Mutating a minibinder against an HxlR family regulator

The starting design was a helical minibinder of 93 residues, modelled with its third helix lying across an HxlR family transcriptional regulator from Sulfobacillus. All structures and effects described here came from computation, not from experiment.

Target sequence: MIQDYQHIQCPIQRAATLVADVPTIVILRELRRGPRRFNDFVNVGLNPRTLTDRLQRLAQERIVERARYAEVPPRVEYRLTPKGQALFPILDALKAFADVWLPYVPDNTPTPEESPHETFKRSR

Starting design: MKKKKFLKFIDKWFDLMEKFVGKDKKKEYKKFRKQILKDVDDVFDPEDDTILYGFVDMINDNLNELLDDKNKKKLKKIKKEIYKEFFELLENN

Predicted starting complex, target first:
């Protein structure tokens, strides 16, 4: 529970309780690129149940702010607060570690150049 | 807002849009409709209407990929009525 972190003496563990899970890291990565809509997170692979839970938690902690637009169509945007932006060095450290110690191994999908059905999520 | 009312609103939205679905997209439309109703049922929170905005935004985006644009003016009018109904649901909880 997010509120329970307040009694954790170790600051690393306290922060990790809040933000150290893959869905949260993906949300932060996307938001670093600018404001995002709910569907933008779904499109990069987050299921709506997990996404809803994490976004609510991050909003409660004022890491993420939510803007509802009563327009046509109705929409919601998420963006990082200054508190949320303070988490960027964590993303940088994860990348630096992975670049050196966790080499990418292609999975069972075709290479992007060879796939005739194009990369669905990268079409511009 | 009550979950049942929001689910009925979503169901009505899909009913109204069905006649605008591209002929080659009807199977995908039915699948998306089923998945959305399940997801909403699973995550509905009567105390947080921002989640409802998220679903409406997501449904609109995904429907745009499935709909045929040949009746643009009629479609735009129906969408405005749908979004008006959404805002009325938010006010009446």
């Amino acid at each position: 529970m997010i509120q329970d972190y307040q009694h954790i003496q170790c600051p690393i563990q306290r922060a990790a309780t809040l933000v150290a899970d893959v869905p949260t890291i993906v949300i932060l990565r996307e938001l670093r690129r600018g404001p995002r809509r709910f569907n933008d997170f779904v499109n990069v692979g987050l299921n709506p149940r997990t996404l809803t839970d994490r976004l609510q938690r991050l909003a409660q902690e004022r890491i993420v702010e939510r803007a509802r637009y009563a327009e046509v169509p109705p929409r919601v945007e998420y963006r990082l607060t200054p508190k949320g932006q303070a988490l960027f060095p964590i993303l940088d450290a994860l990348k630096a570690f992975a670049d050196v110690w966790l080499p990418y191994v292609p999975d069972n999908t075709p290479t992007p150049e060879e796939s005739p059905h194009e990369t669905f999520k990268r079409s511009r | 807002m009550k979950k049942k009312k929001f689910l009925k609103f979503i169901d009505k939205w899909f009913d109204l849009m069905e006649k605008f679905v591209g002929k080659d997209k009807k199977k995908e439309y039915k699948k998306f409709r089923k998945q959305i109703l399940k997801d909403v049922d699973d995550v509905f929170d009567p105390e947080d209407d921002t989640i409802l905005y998220g679903f409406v935004d997501m449904i609109n985006d995904n429907l745009n990929e499935l709909l045929d644009d040949k009746n643009k003016k009629k479609l735009k009018k129906i969408k405005k009525e749908i979004y008006k109904e959404f805002f009325e649901l938010l006010e009446n909880n």

The binder's helix 3 ran from target R66 and R68 to target R37 and N39. Helix 2 rested against target P48 and R49, while helix 4 met the target loop from A70 to P74. Each step mutated the best design so far.

Step 1 combined D61→M and F87→V. Binder D61, in helix 3, had formed a salt bridge with target R37, and F87, in helix 4, had touched target A70 and P74. The predicted effect was negative. No reliable pose emerged, but losing a charge pair or shrinking a nonpolar contact could account for it.

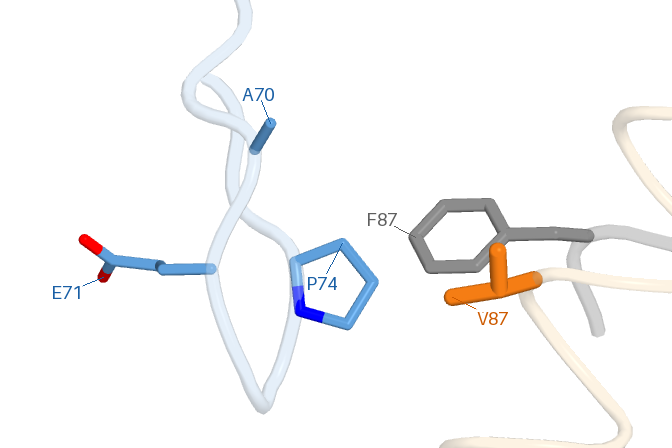
F87→V near target A70, E71 and P74, with the old side chain gray, the new one orange and target residues blue. Only one of the repeated predictions is pictured each time, with dashes for its possible hydrogen bonds; a bond that most other predictions lack is treated as absent in the text.

Step 2 made Y53→E and M58→R in helix 3, where the tyrosine had lain against target R68, P74 and V76, and the methionine against target F38, N39 and V42. The modelled interface deteriorated sharply, leaving the binder's placement uncertain. Charges probably suited these partly nonpolar patches poorly.

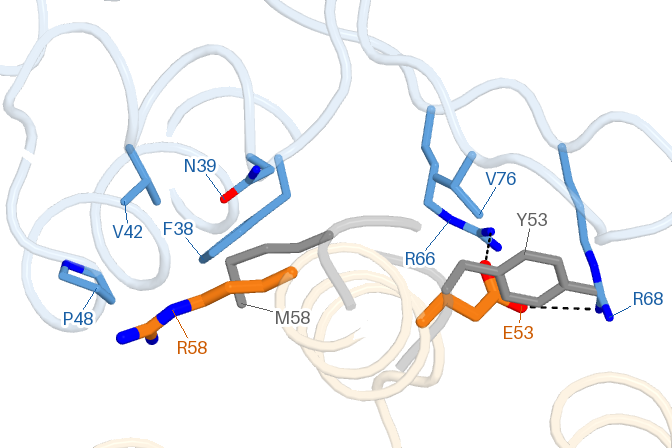
Y53→E and M58→R among target F38, N39, V42, R68 and V76.

Step 3 paired F55→Y in helix 3 with K80→A in helix 4. The phenylalanine had touched target P48; the lysine had no lasting contact. The prediction was essentially unchanged, and neither mutation was kept. Binder Y55 reached target F38 as well as P48, apparently doing much the same job as the old ring.

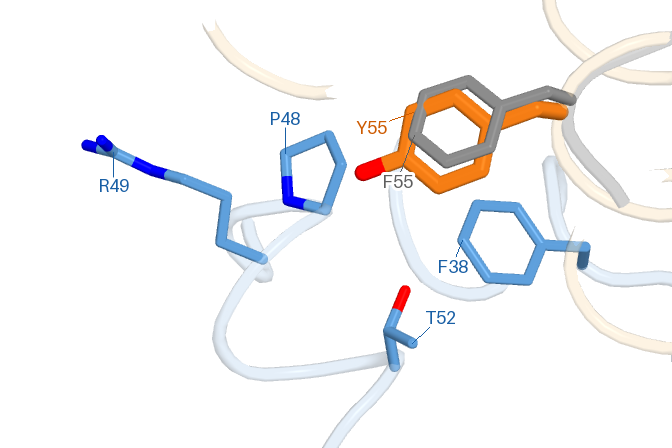
F55→Y beside target F38, P48, R49 and T52.

Step 4 tried F87→Y, adding a hydroxyl to the ring that met target A70 and P74. The variant came out level in the prediction and was set aside. The tyrosine hydrogen-bonded to the backbone of target E71, but binder D57 lost contact with target R75, perhaps offsetting the gain.

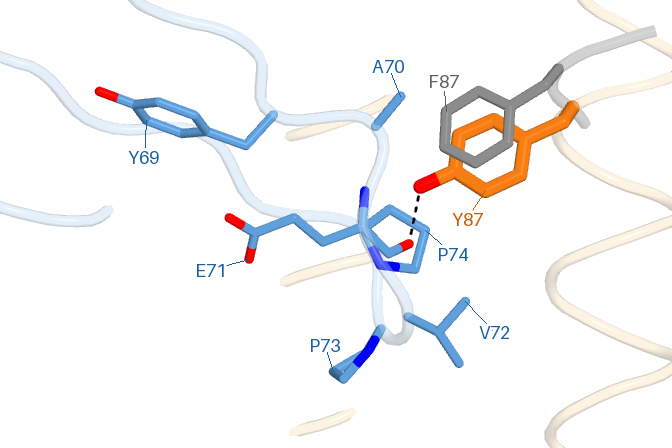
F87→Y along target Y69 to P74.

Step 5 introduced D42→F in helix 2, where the aspartate had only grazed target R49. The modelled interface improved, making this the best design so far. The ring lay against R49, plausibly because arginine offers an aromatic group a broad surface to stack on. Binder V43 shifted from target R49 to P48, binder T50 gained a hydrogen bond to target R68, and binder I51 reached target F38.

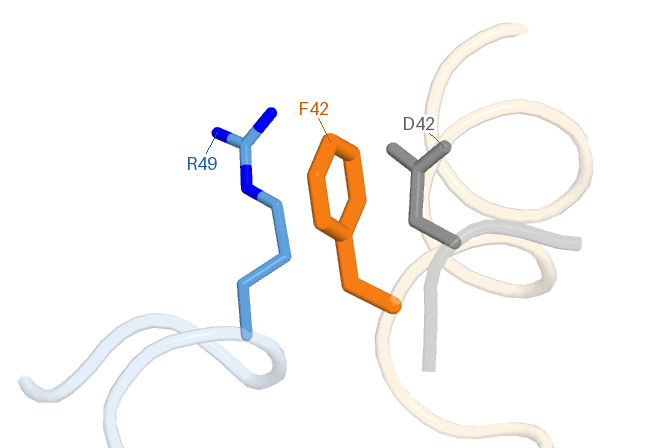
D42→F next to target R49.

Step 6 brought D48→H and Y53→K. The aspartate, in the loop before helix 3, had a hydrogen bond to target Q56 and a salt bridge to target R66; the tyrosine had touched target R68, Y69 and P74 to V76. The variant came out far behind in the prediction, with no dependable pose. Removing an acid and adding a base near several arginines was probably unfavorable.

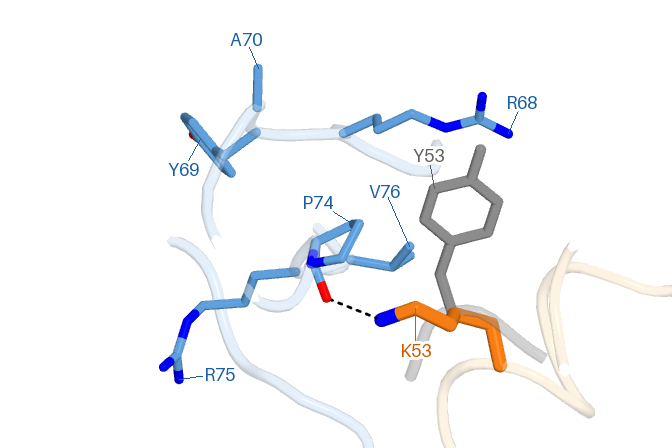
Y53→K amid target R68, Y69, P74, R75 and V76.

In step 7, D48→E lengthened the acid facing target Q56 and R66, and M58→W enlarged the residue on target F38 and N39. The predicted effect was strongly negative. The binder could not be placed reliably, so crowding by tryptophan and a misaligned salt bridge remained only possibilities.

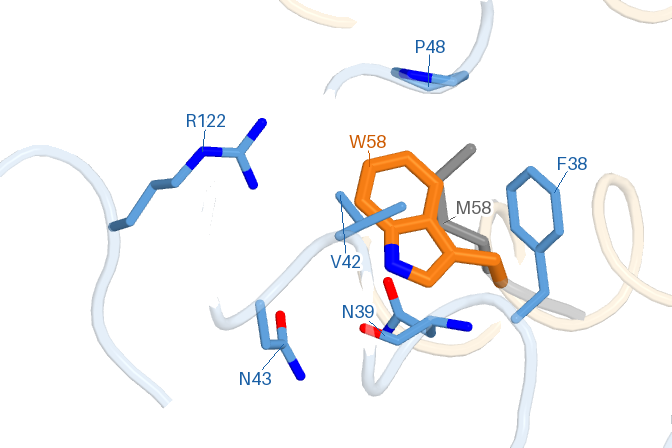
M58→W, laid onto the earlier design's pose, near target F38, N39, V42 and P48.

Step 8 made Y83→F and F87→Y in helix 4. The former ring had covered target V72, P73 and P74, the latter target A70 and P74. The pair came out ahead in the prediction, and both were carried forward. Binder F83 kept the same partners, while Y87 added contact with target E71 and a hydrogen bond to its backbone. Since F87→Y alone had been neutral in an earlier background, the gain may have come from the less polar ring at position 83 or from the combination.

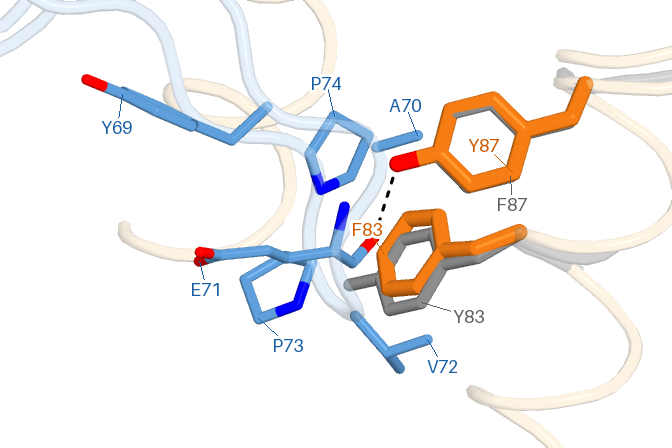
Y83→F and F87→Y against target Y69 to P74.

Step 9 joined F32→T, at a helix 2 position without a persistent target contact, to N62→V in helix 3, where the asparagine had hydrogen-bonded to target N39. The modelled interface deteriorated. Neither new residue held a contact, and valine's inability to replace that hydrogen bond was a likely cause.

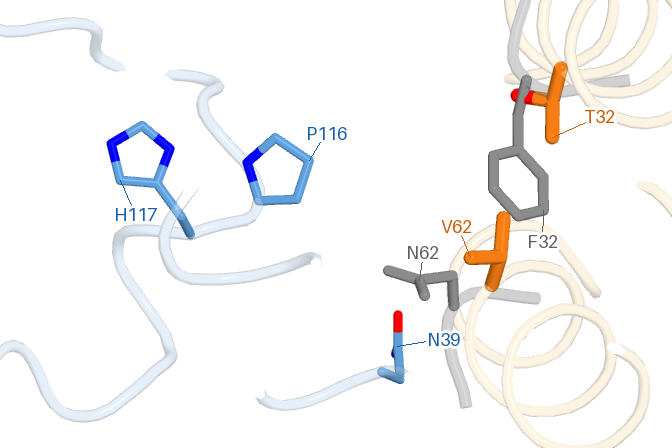
N62→V and F32→T with target N39, P116 and H117.

Step 10 applied F42→D and Y87→F to the rings on target R49 and on target A70, E71 and P74, respectively. The predicted effect was large and negative. The aspartate hardly reached R49, and the phenylalanine stayed on the loop without the hydrogen bond to E71. Both losses may have mattered.

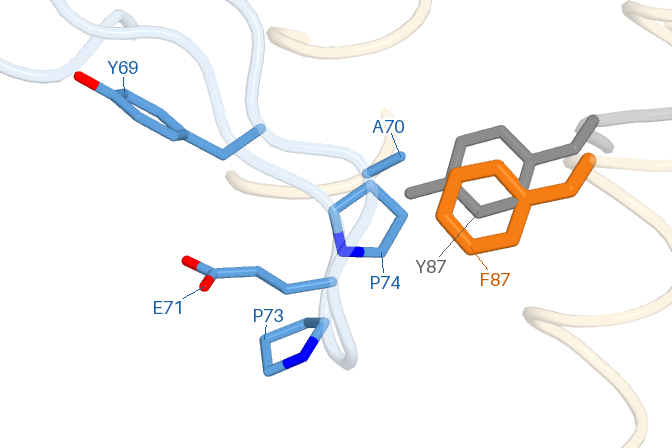
Y87→F beside target A70, E71 and P74.

Step 11 tested F42→K, at the contact with target R49, together with I51→V in helix 3, where isoleucine had met target T52 and Q56. This variant came out behind in the prediction. Valine kept both partners, whereas lysine put a positive charge against R49, suggesting repulsion.

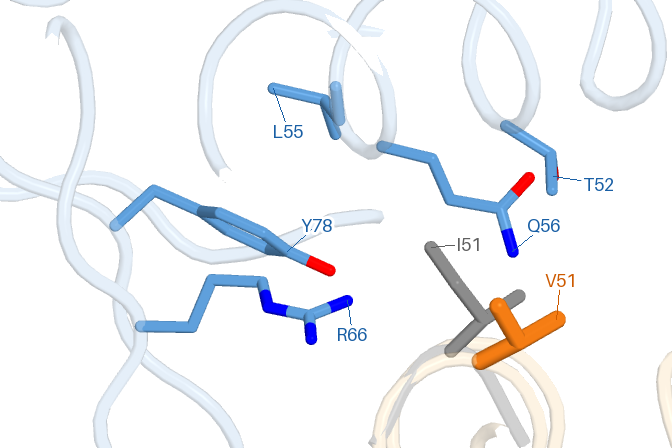
I51→V near target T52, L55 and Q56.

Step 12 combined F42→D with Y87→L, replacing the rings on target R49 and on the target loop around E71. The modelled interface deteriorated greatly. Aspartate made only glancing contact with R49, and leucine touched target A70 and P74 but not E71. The missing ring contacts and backbone hydrogen bond offered a likely explanation.

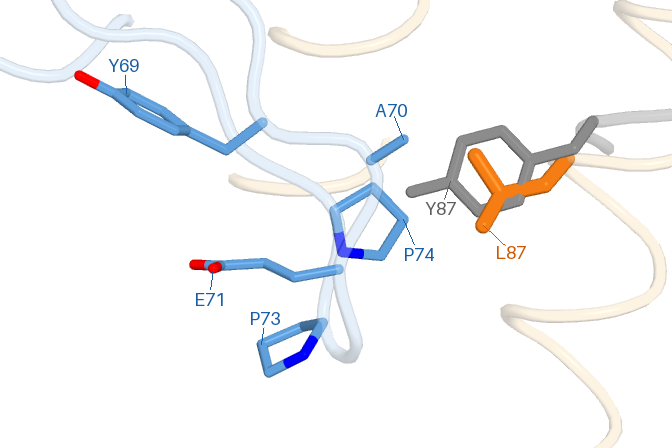
Y87→L facing target A70, E71 and P74.

Step 13 made the single mutation M58→Y, where methionine had rested on target F38 and N39. The predicted effect was negative. Tyrosine retained those neighbors and added target V42 and P48, so the contacts did not explain the result. A flexible chain may simply have fitted better than a rigid ring.

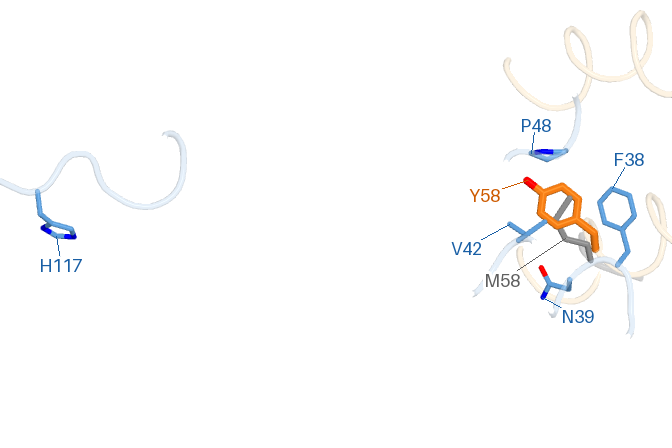
M58→Y among target F38, N39, V42 and P48.

In step 14, Y53→W enlarged the ring that touched target R68, Y69 and P74. It came out far behind in the prediction. Tryptophan met target R68, A70, P74 and V76, while binder D48 lost its hydrogen bond to target Q56. The extra bulk may have shifted helix 3.

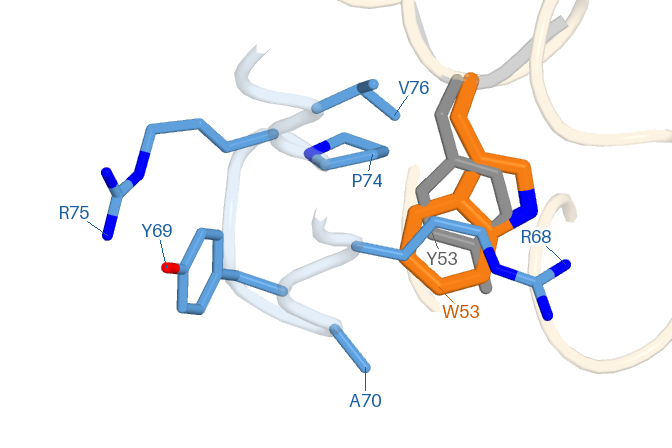
Y53→W near target R68, A70, P74 and V76.

Step 15 tried Y53→V, shrinking the same side chain beside target R68, Y69 and P74. The predicted effect was neutral, and tyrosine stayed. Valine touched target P74, R75 and V76, and binder D49 formed a salt bridge with target R68. Binder D48 lost its hydrogen bond here too, suggesting that tryptophan's size had mattered more than that loss.

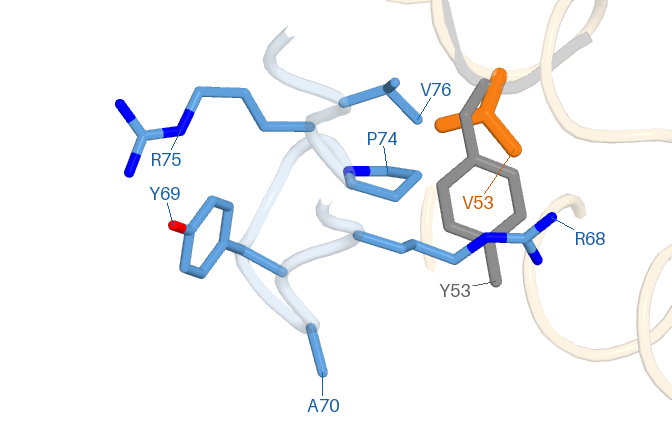
Y53→V near target R68, P74, R75 and V76.

Step 16 paired M58→F, at the contact with target F38 and N39, with Y87→F, at the hydrogen bond to target E71. The modelled interface deteriorated severely. Binder F58 also reached target V42 and P48, but the E71 bond disappeared, as did one between binder D61 and target N39. A ring at position 58 again seemed unwelcome, although the two effects could not be separated.

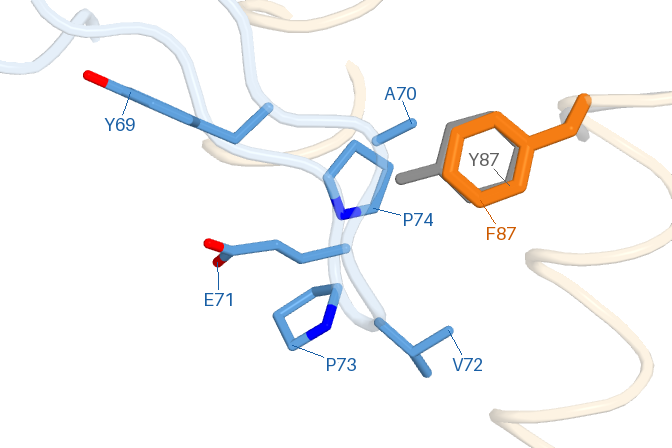
Y87→F along target Y69 to P74.

Step 17 introduced D57→Y in helix 3, where aspartate had formed a salt bridge with target R37 and touched target P74. The predicted effect was strongly negative, and no trustworthy pose remained. A bulky neutral ring presumably could not stand in for the compact acid.

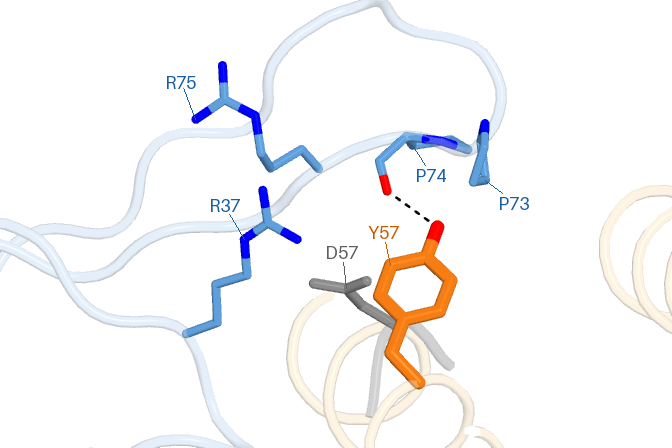
D57→Y with target R37, P73, P74 and R75.

Step 18 made K38→E in helix 2 and T50→V in helix 3. The lysine had no stable target contact; the threonine had touched target R66 and R68, hydrogen-bonding to the latter. The modelled interface improved, and both mutations were kept. Valine lay against both arginines, and binder D49 regained its salt bridge with target R68. Valine may have suited the arginines' nonpolar stems, while binder E38, though still without a steady partner, may have complemented the site's positive charge.

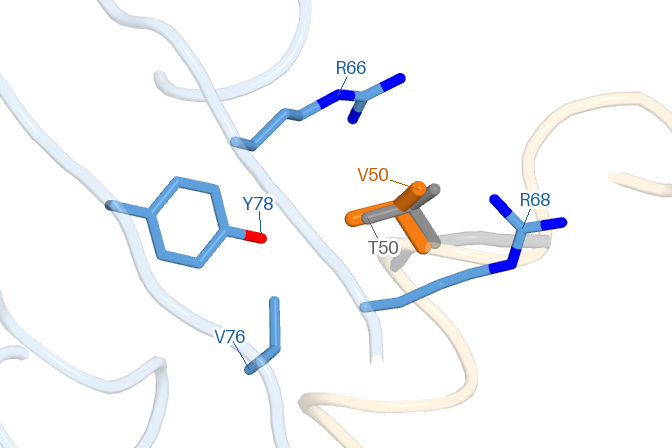
T50→V beside target R66, R68, V76 and Y78.

The overall best design thus carried K38→E, D42→F, T50→V, Y83→F and F87→Y. It came out far ahead of the start in the prediction, with a confidently modelled interface in which binder F32 and Q35 also touched target F120.

Final design: MKKKKFLKFIDKWFDLMEKFVGKDKKKEYKKFRKQILEDVDFVFDPEDDVILYGFVDMINDNLNELLDDKNKKKLKKIKKEIFKEFYELLENN

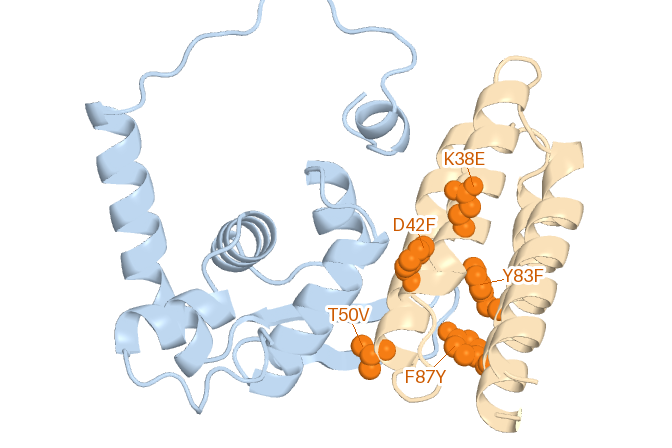
The final complex, with the target pale blue, the binder pale orange and the mutated side chains as orange spheres.

Against this target, the predictions favored acids facing the arginines: binder D48 at target R66, binder D49 at target R68, and binder D57 and D61 at target R37. Around them they favored nonpolar binder residues, with V50 along the arginine stems, I51 on target T52 and Q56, and F42 on target R49, plus binder N62 for a hydrogen bond to target N39. The target loop around P74 was best matched by the binder's aromatic F83, F86 and Y87, the last bonding to the backbone of target E71. Binder position 58 did best with flexible methionine, and position 53 accepted tyrosine or valine. The changes to avoid, several seen only in pairs, were tryptophan or a charge at binder position 53, a ring or arginine at 58, a charge at 42, and replacement of the acids at 48, 57 and 61.